User: An arginine sits beside a cluster of aromatic side chains on my target, a putative peptidoglycan binding protein from Streptomyces. What does such a site want from a minibinder?

The target sequence: MSAVDVRRVSVALSAAALMAGSLLGATAAQAKPGVANIGTGSGNKAGIKCVQRAFNAYAGTRLAVDGVYGKNTKDAVVNFQRFWHLPVDGTVGPNTGGTIEFMVARNNGGKDVWRTNGCWAVVPTKK

The starting binder: DLVTKEEVEALNKKFEEGFKKLMRRANGEPDPDGGPYTDEELEEITRELNALFKELEELERRYAAQ

The two are predicted to dock like this:
């Protein structure tokens, strides 16, 4: 497993609890293989809304929650990436998506709300 | 010497409030307490929040280890 382990502490704890409760069903395969990166031109309205809502709630933005990856959404992602020392590419890939999941958990008592509210399934996280 | 859950939660809240405010300013959103800010101000606040986050990570680690 070649995953980079930056920022994994809180997320790993949450994931372990969830995995212990479920199969696995290929799930370890958490795989969210096939969740494409989110960026300019992405048609993934549900995933884009997830990012917009999370940023509005916890990252100080006032984005329209419209499922459109416009300039304002992209700029907010860039600023988020700069703060967390992620690749600053303006797209939500697994590293950025995992960091958003971490931010959401930190603001919800450590609970992995990203999974329970459905965003994990539509936003790239780790692969 | 024991770290309490309340201490961890308080430091986490301080970090998250500061982070939200920094991102609001970085994204050009109005801030009732502040006007436009310079790149230098953004950099300094970012350094302060990164240091606070390191403190929070250490406190969380100590809490979990006890």
């Amino acid at each position: 497993m070649s995953a980079v382990d930056v920022r994994r502490v809180s997320v790993a704890l949450s994931a372990a609890a969830l995995m212990a409760g479920s199969l696995l069903g290929a799930t370890a395969a958490q795989a969210k293989p096939g969740v494409a990166n989110i960026g300019t031109g992405s048609g993934n309205k549900a995933g884009i809304k997830c990012v917009q809502r999370a940023f509005n709630a916890y990252a100080g933005t006032r984005l329209a929650v419209d499922g459109v990856y416009g300039k304002n959404t992209k700029d907010a992602v860039v600023n988020f990436q700069r703060f967390w020392h992620l690749p600053v590419d303006g797209t939500v890939g697994p590293n950025t998506g995992g960091t958003i999941e971490f931010m959401v958990a930190r603001n919800n008592g450590g609970k992995d709300v990203w999974r329970t509210n459905g965003c994990w399934a539509v936003v790239p996280t780790k692969k | 010497d024991l770290v309490t859950k309340e201490e961890v939660e308080a430091l986490n809240k301080k970090f998250e409030e500061g982070f939200k405010k920094l991102m609001r300013r970085a994204n050009g959103e109005p801030d009732p307490d502040g006007g436009p800010y310079t790149d230098e101000e953004l950099e300094e606040i970012t350094r302060e929040l990164n240091a606070l986050f390191k403190e929070l990570e250490e406190l969380e680690r100590r809490y979990a280890a006890q």

Advisor: That arginine is R106, and the cluster includes F80, F83, W84 and F102. Two binder helices cover the cluster with F15, F19 and F53, while binder N12, E16 and E60 engage R106. All structures and changes in binding here are computed, and none is confirmed by measurement. Every substitution is in the binder, and each step is compared with the incumbent, the best design so far.

User: What happens with D to Q at position 1 and N to E at position 12?

Advisor: The variant is predicted to bind far worse. D1 has no steady target contact, while N12, in the first helix, hydrogen-bonds to target R106. No reliable pose emerges, so the cause is unclear.

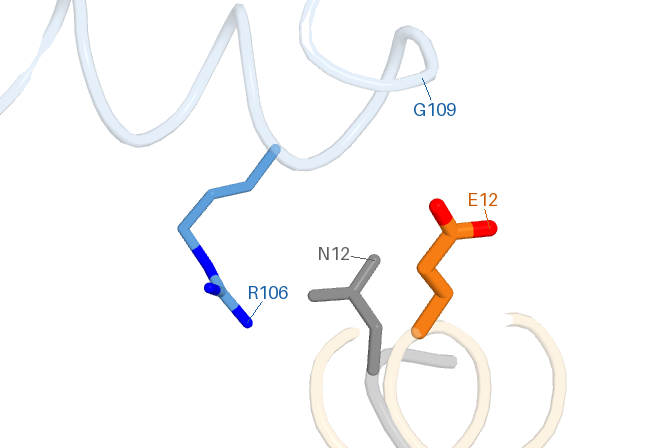
N to E at position 12, overlaid on the earlier pose, with the old side chain gray, the new orange, and target R106 and G109 blue. Here and below, any dashes link polar atoms that lie close in one sampled model; the description keeps to bonds found in a majority of the models.

User: And F to W at position 15 with N to K at position 50?

Advisor: The modelled interaction gets weaker. W15 still lies against target F83 and W84, and K50 turns a glancing contact into packing with F83 and a hydrogen bond to H85. However, the binder shifts, and its E16 loses its bonds to target R106 and N107. The bulkier ring may be responsible.

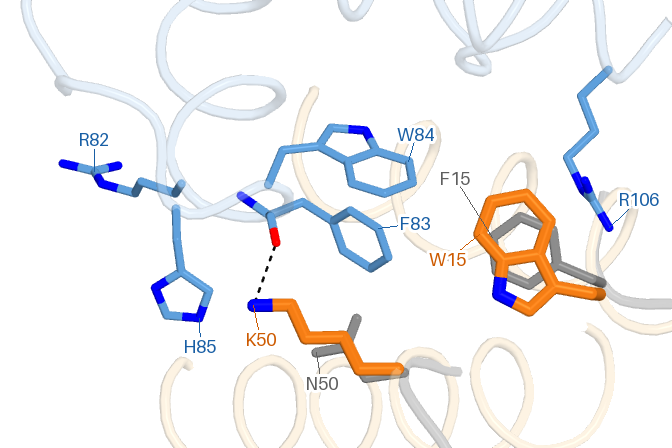
F to W at position 15 and N to K at position 50, with target F83, W84 and H85.

User: What about F to V at position 15, F to L at position 19 and A to N at position 26?

Advisor: This step is predicted to be very damaging. Both phenylalanines normally meet target F83 and W84, and A26 rests against target N79. The variant cannot be placed confidently, but smaller side chains plausibly underfill the aromatic patch.

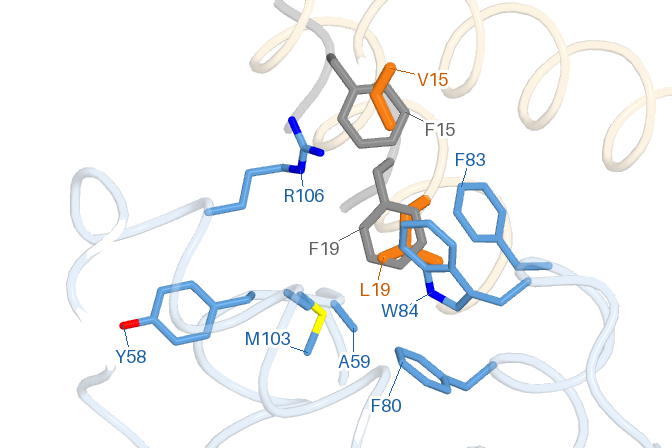
F to L at position 19 and F to V at position 15, with target F80, F83 and W84.

User: E to R at position 29, L to P at position 49 and L to K at position 56?

Advisor: Predicted binding is far worse, with no dependable pose. In the incumbent, loop residue E29 touches target R62, L49 meets F83, and L56 grazes R106. Proline may disrupt the second helix, and the new positive charges may repel those arginines.

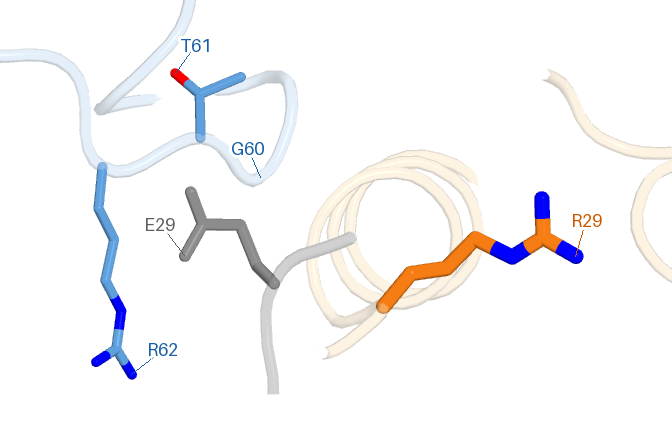
E to R at position 29, overlaid on the earlier pose, with target G60, T61 and R62.

User: How about E to R at position 16, F to Y at position 19 and E to F at position 57?

Advisor: The modelled interaction gets much weaker, and the pose is uncertain. E16's salt bridge to target R106 would give way to like charges, and a hydroxyl would enter F19's largely nonpolar surroundings. Either could hurt. E57 has no steady contact to lose.

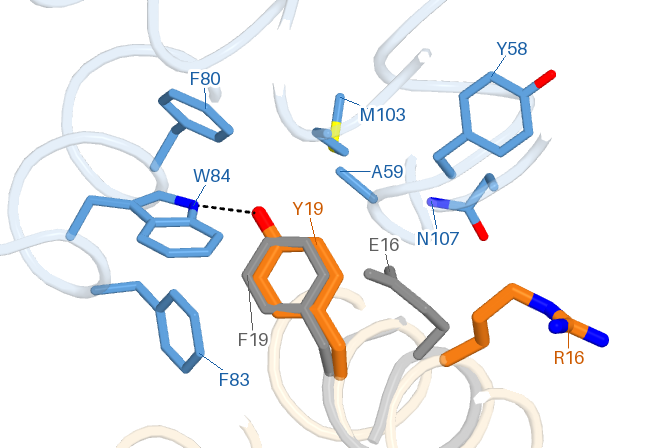
F to Y at position 19 and E to R at position 16, with target F80, W84, M103 and N107.

User: E to P at position 16, K to Q at position 20 and F to M at position 53?

Advisor: Together they are predicted to be very harmful. They alter the E16 salt bridge, K20's hydrogen bond to the target A57 backbone, and F53's seat on target W84, F102 and R106. Proline may also distort the first helix, though no trustworthy pose shows it.

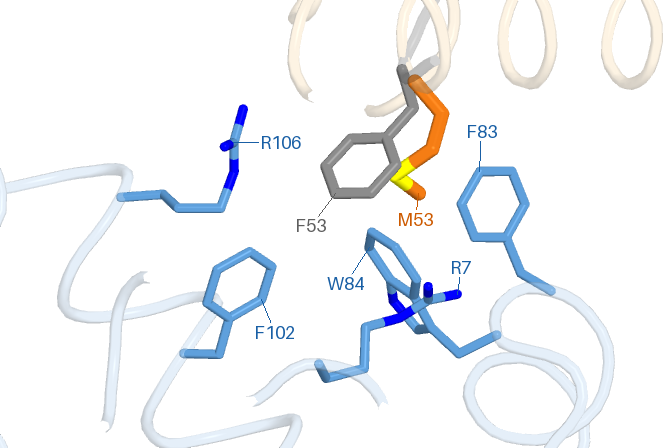
F to M at position 53, overlaid on the earlier pose, with target W84, F102 and R106.

User: What of N to E at position 12 with E to Q at position 16?

Advisor: This pair is predicted to bind better and becomes the incumbent. E12 trades hydrogen bonds for a salt bridge with target R106, while Q16 gives up that bridge but still hydrogen-bonds to target N107. The charge effectively moves one helical turn. Since E12 also appears in the first step, its value seems to depend on context, perhaps on a neutral position 16.

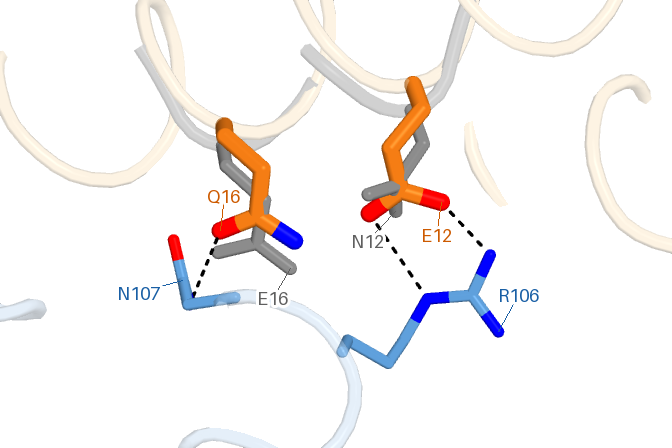
E to Q at position 16 and N to E at position 12, with target R106 and N107.

User: Q to N at position 16, G to N at position 35 and N to K at position 50?

Advisor: The step is predicted to be advantageous, and all three carry forward. The shorter N16 hydrogen-bonds to the target R106 backbone instead of N107. K50 keeps the packing with target F83 and adds hydrogen bonds to its backbone and to H85, probably helped by lysine's reach. Loop position 35 stays out of contact. No single substitution can take the credit.

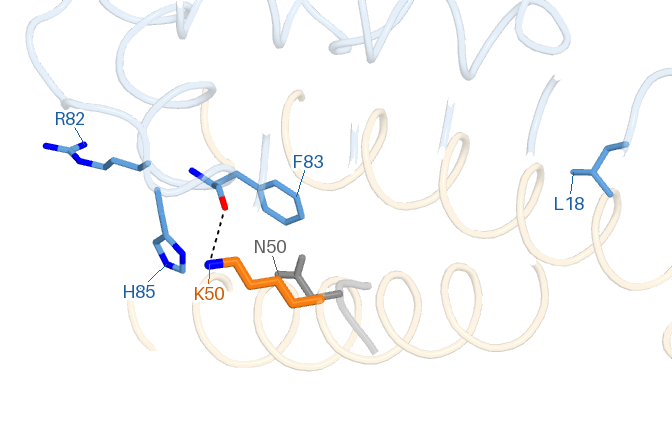
N to K at position 50, with target R82, F83 and H85.

User: F to I at position 15 and N to I at position 27?

Advisor: The design is predicted to bind far worse and finds no convincing pose. Isoleucine lacks F15's flat ring, which meets target F83, W84 and R106, and cannot reproduce N27's hydrogen bond to target N79.

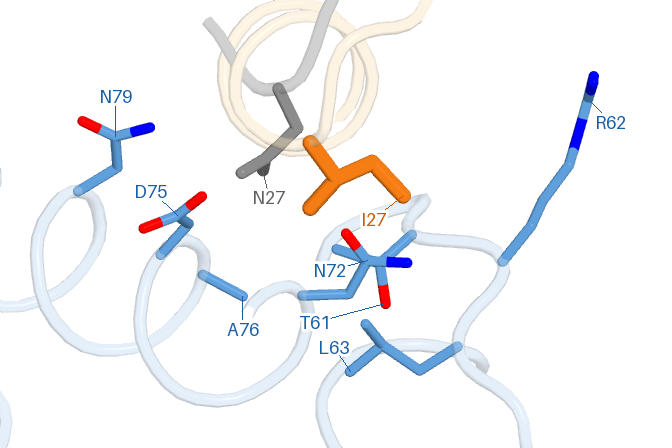
N to I at position 27, with target A76 and N79.

User: What about E to V at position 9, N to M at position 27 and E to Q at position 60?

Advisor: These are predicted to be highly damaging, leaving the placement unresolved. E9 has no steady contact, so likelier causes are losing N27's bond to target N79 or E60's salt bridge to target R106.

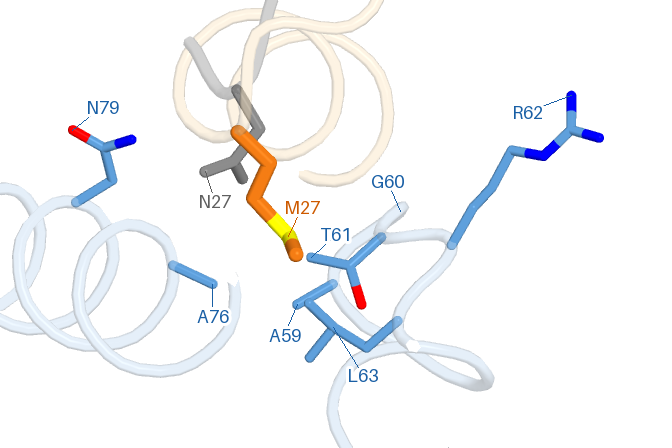
N to M at position 27, overlaid on the earlier pose, with target A76 and N79.

User: F to Y at position 15, A to L at position 26 and F to L at position 53?

Advisor: The modelled interaction gets weaker. Y15 keeps target R106 but loses F83 and W84, while L53 loses R106. L26 preserves alanine's contacts with target N79. Binder F19 also slips off W84, suggesting that the aromatic packing loosens.

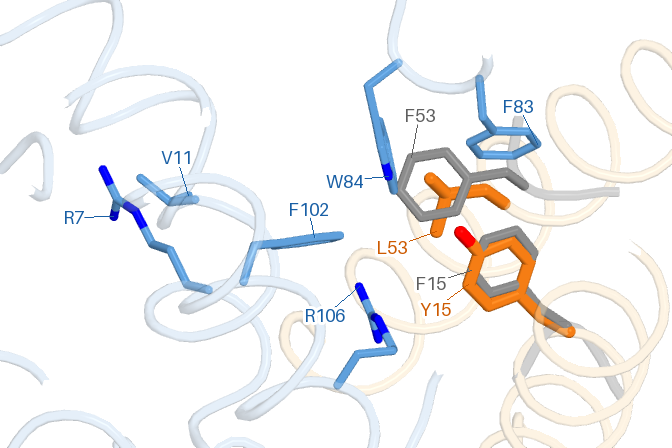
F to L at position 53 and F to Y at position 15, with target F83, W84, F102 and R106.

User: N to Y at position 16, M to W at position 23 and A to H at position 26?

Advisor: Much worse binding is predicted, without a credible pose. N16 bonds to target R106, M23 lies against target A59 and F83, and A26 adjoins N79. Large rings may not fit along this helix face.

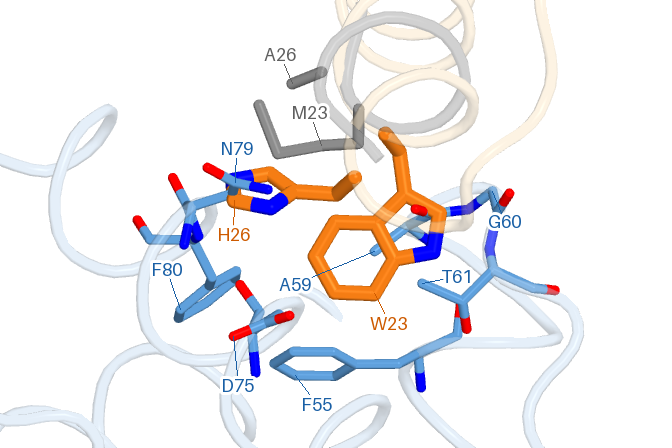
M to W at position 23 and A to H at position 26, overlaid on the earlier pose, with target A59 and N79.

User: And F to Y at position 53, L to D at position 56 and Y to D at position 63?

Advisor: This combination is predicted to be very harmful, and its contacts cannot be assigned. Of the original residues, only F53 engages the target substantially. A hydroxyl may suit its site poorly, or the aspartates may destabilize the second helix.

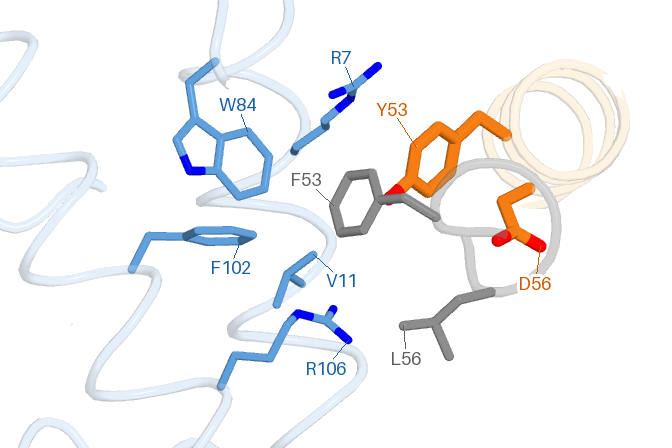
F to Y at position 53 and L to D at position 56, overlaid on the earlier pose, with target W84, F102 and R106.

User: E to N at position 12, N to E at position 16 and K to N at position 50?

Advisor: The variant is predicted to bind worse. N12 and E16 recover their starting contacts with target R106 and N107, but N50 loses lysine's hold on target F83 and H85. This reversal supports E12, N16 and K50 as a group.

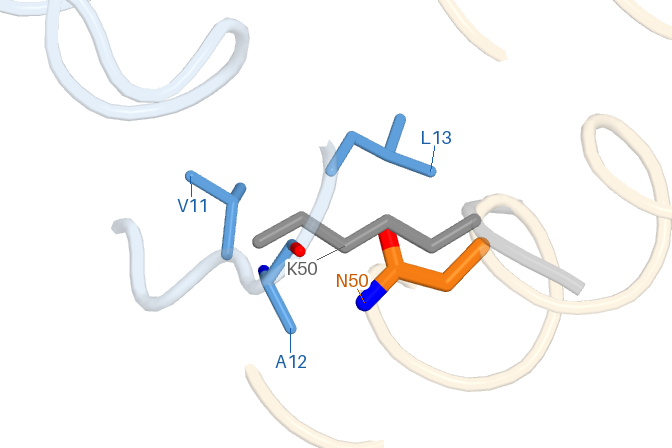
K to N at position 50, with the old binder overlaid on the new pose and target V11, A12 and L13 drawn.

User: E to D at position 7, P to E at position 32 and I to Q at position 45?

Advisor: The modelled interaction gets stronger, making this the incumbent. None of these positions steadily touches the target before or after. The pose shifts and binder V8 meets target V4, but the contacts offer no direct explanation.

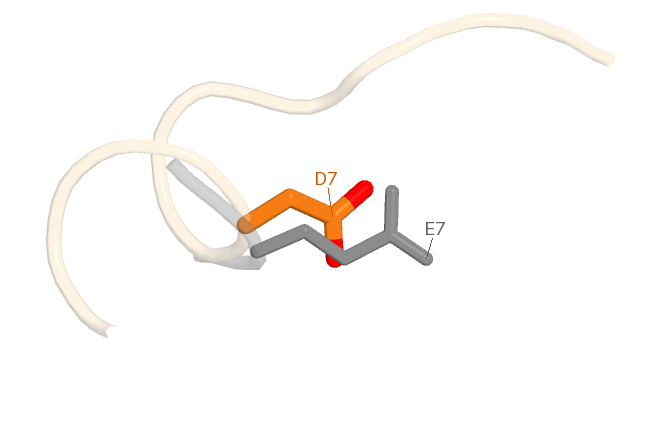
E to D at position 7, with no target residue near enough to draw.

User: E to S at position 12, R to S at position 24 and F to I at position 53?

Advisor: This step is predicted to be severely damaging. S12 has a hydrogen bond to target R106 in place of the salt bridge, and I53 leaves target W84 and F102, only brushing R106. The contact with target V4 also goes. S24 adds a bond to the target G60 backbone, apparently too little to compensate.

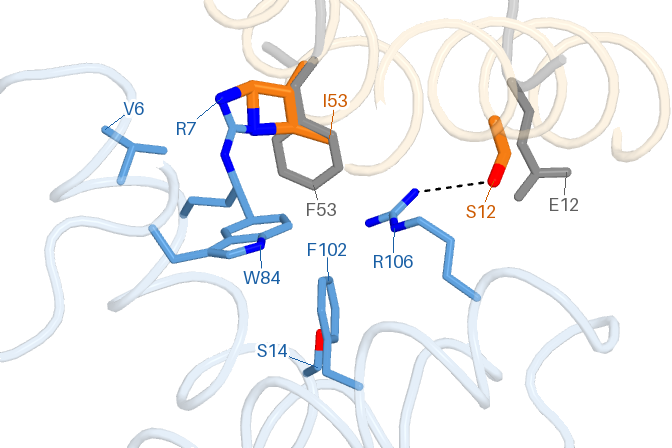
F to I at position 53 and E to S at position 12, with target W84, F102 and R106.

User: Which design is best overall, and what does it teach?

Advisor: The best carries D7, E12, N16, E32, N35, Q45 and K50, and is predicted to bind far better than the start, with a confidently modelled interface.

Its sequence: DLVTKEDVEALEKKFNEGFKKLMRRANGEPDEDGNPYTDEELEEQTRELKALFKELEELERRYAAQ

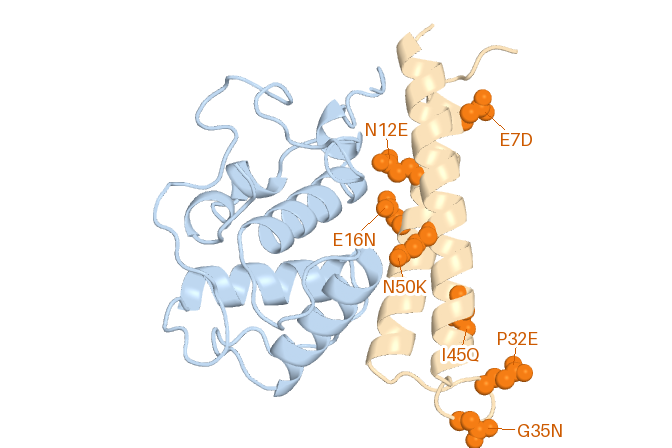
The final complex, with the target pale blue, the binder pale orange and side chains that differ from the start as orange spheres.

The predictions favor phenylalanines at binder positions 15, 19 and 53 against the aromatic cluster, with M23 and L49 around target F83. Near target R106, they favor glutamates at 12 and 60 and a neutral amide at 16. They also favor A26 and N27 beside target N79, and lysine at 50 reaching the F83 backbone.

They disfavor replacing those phenylalanines, even with other aromatics, making position 27 nonpolar, crowding the first helix with large rings, and putting proline in either helix. Because the substitutions come in groups, each single-position preference remains an inference.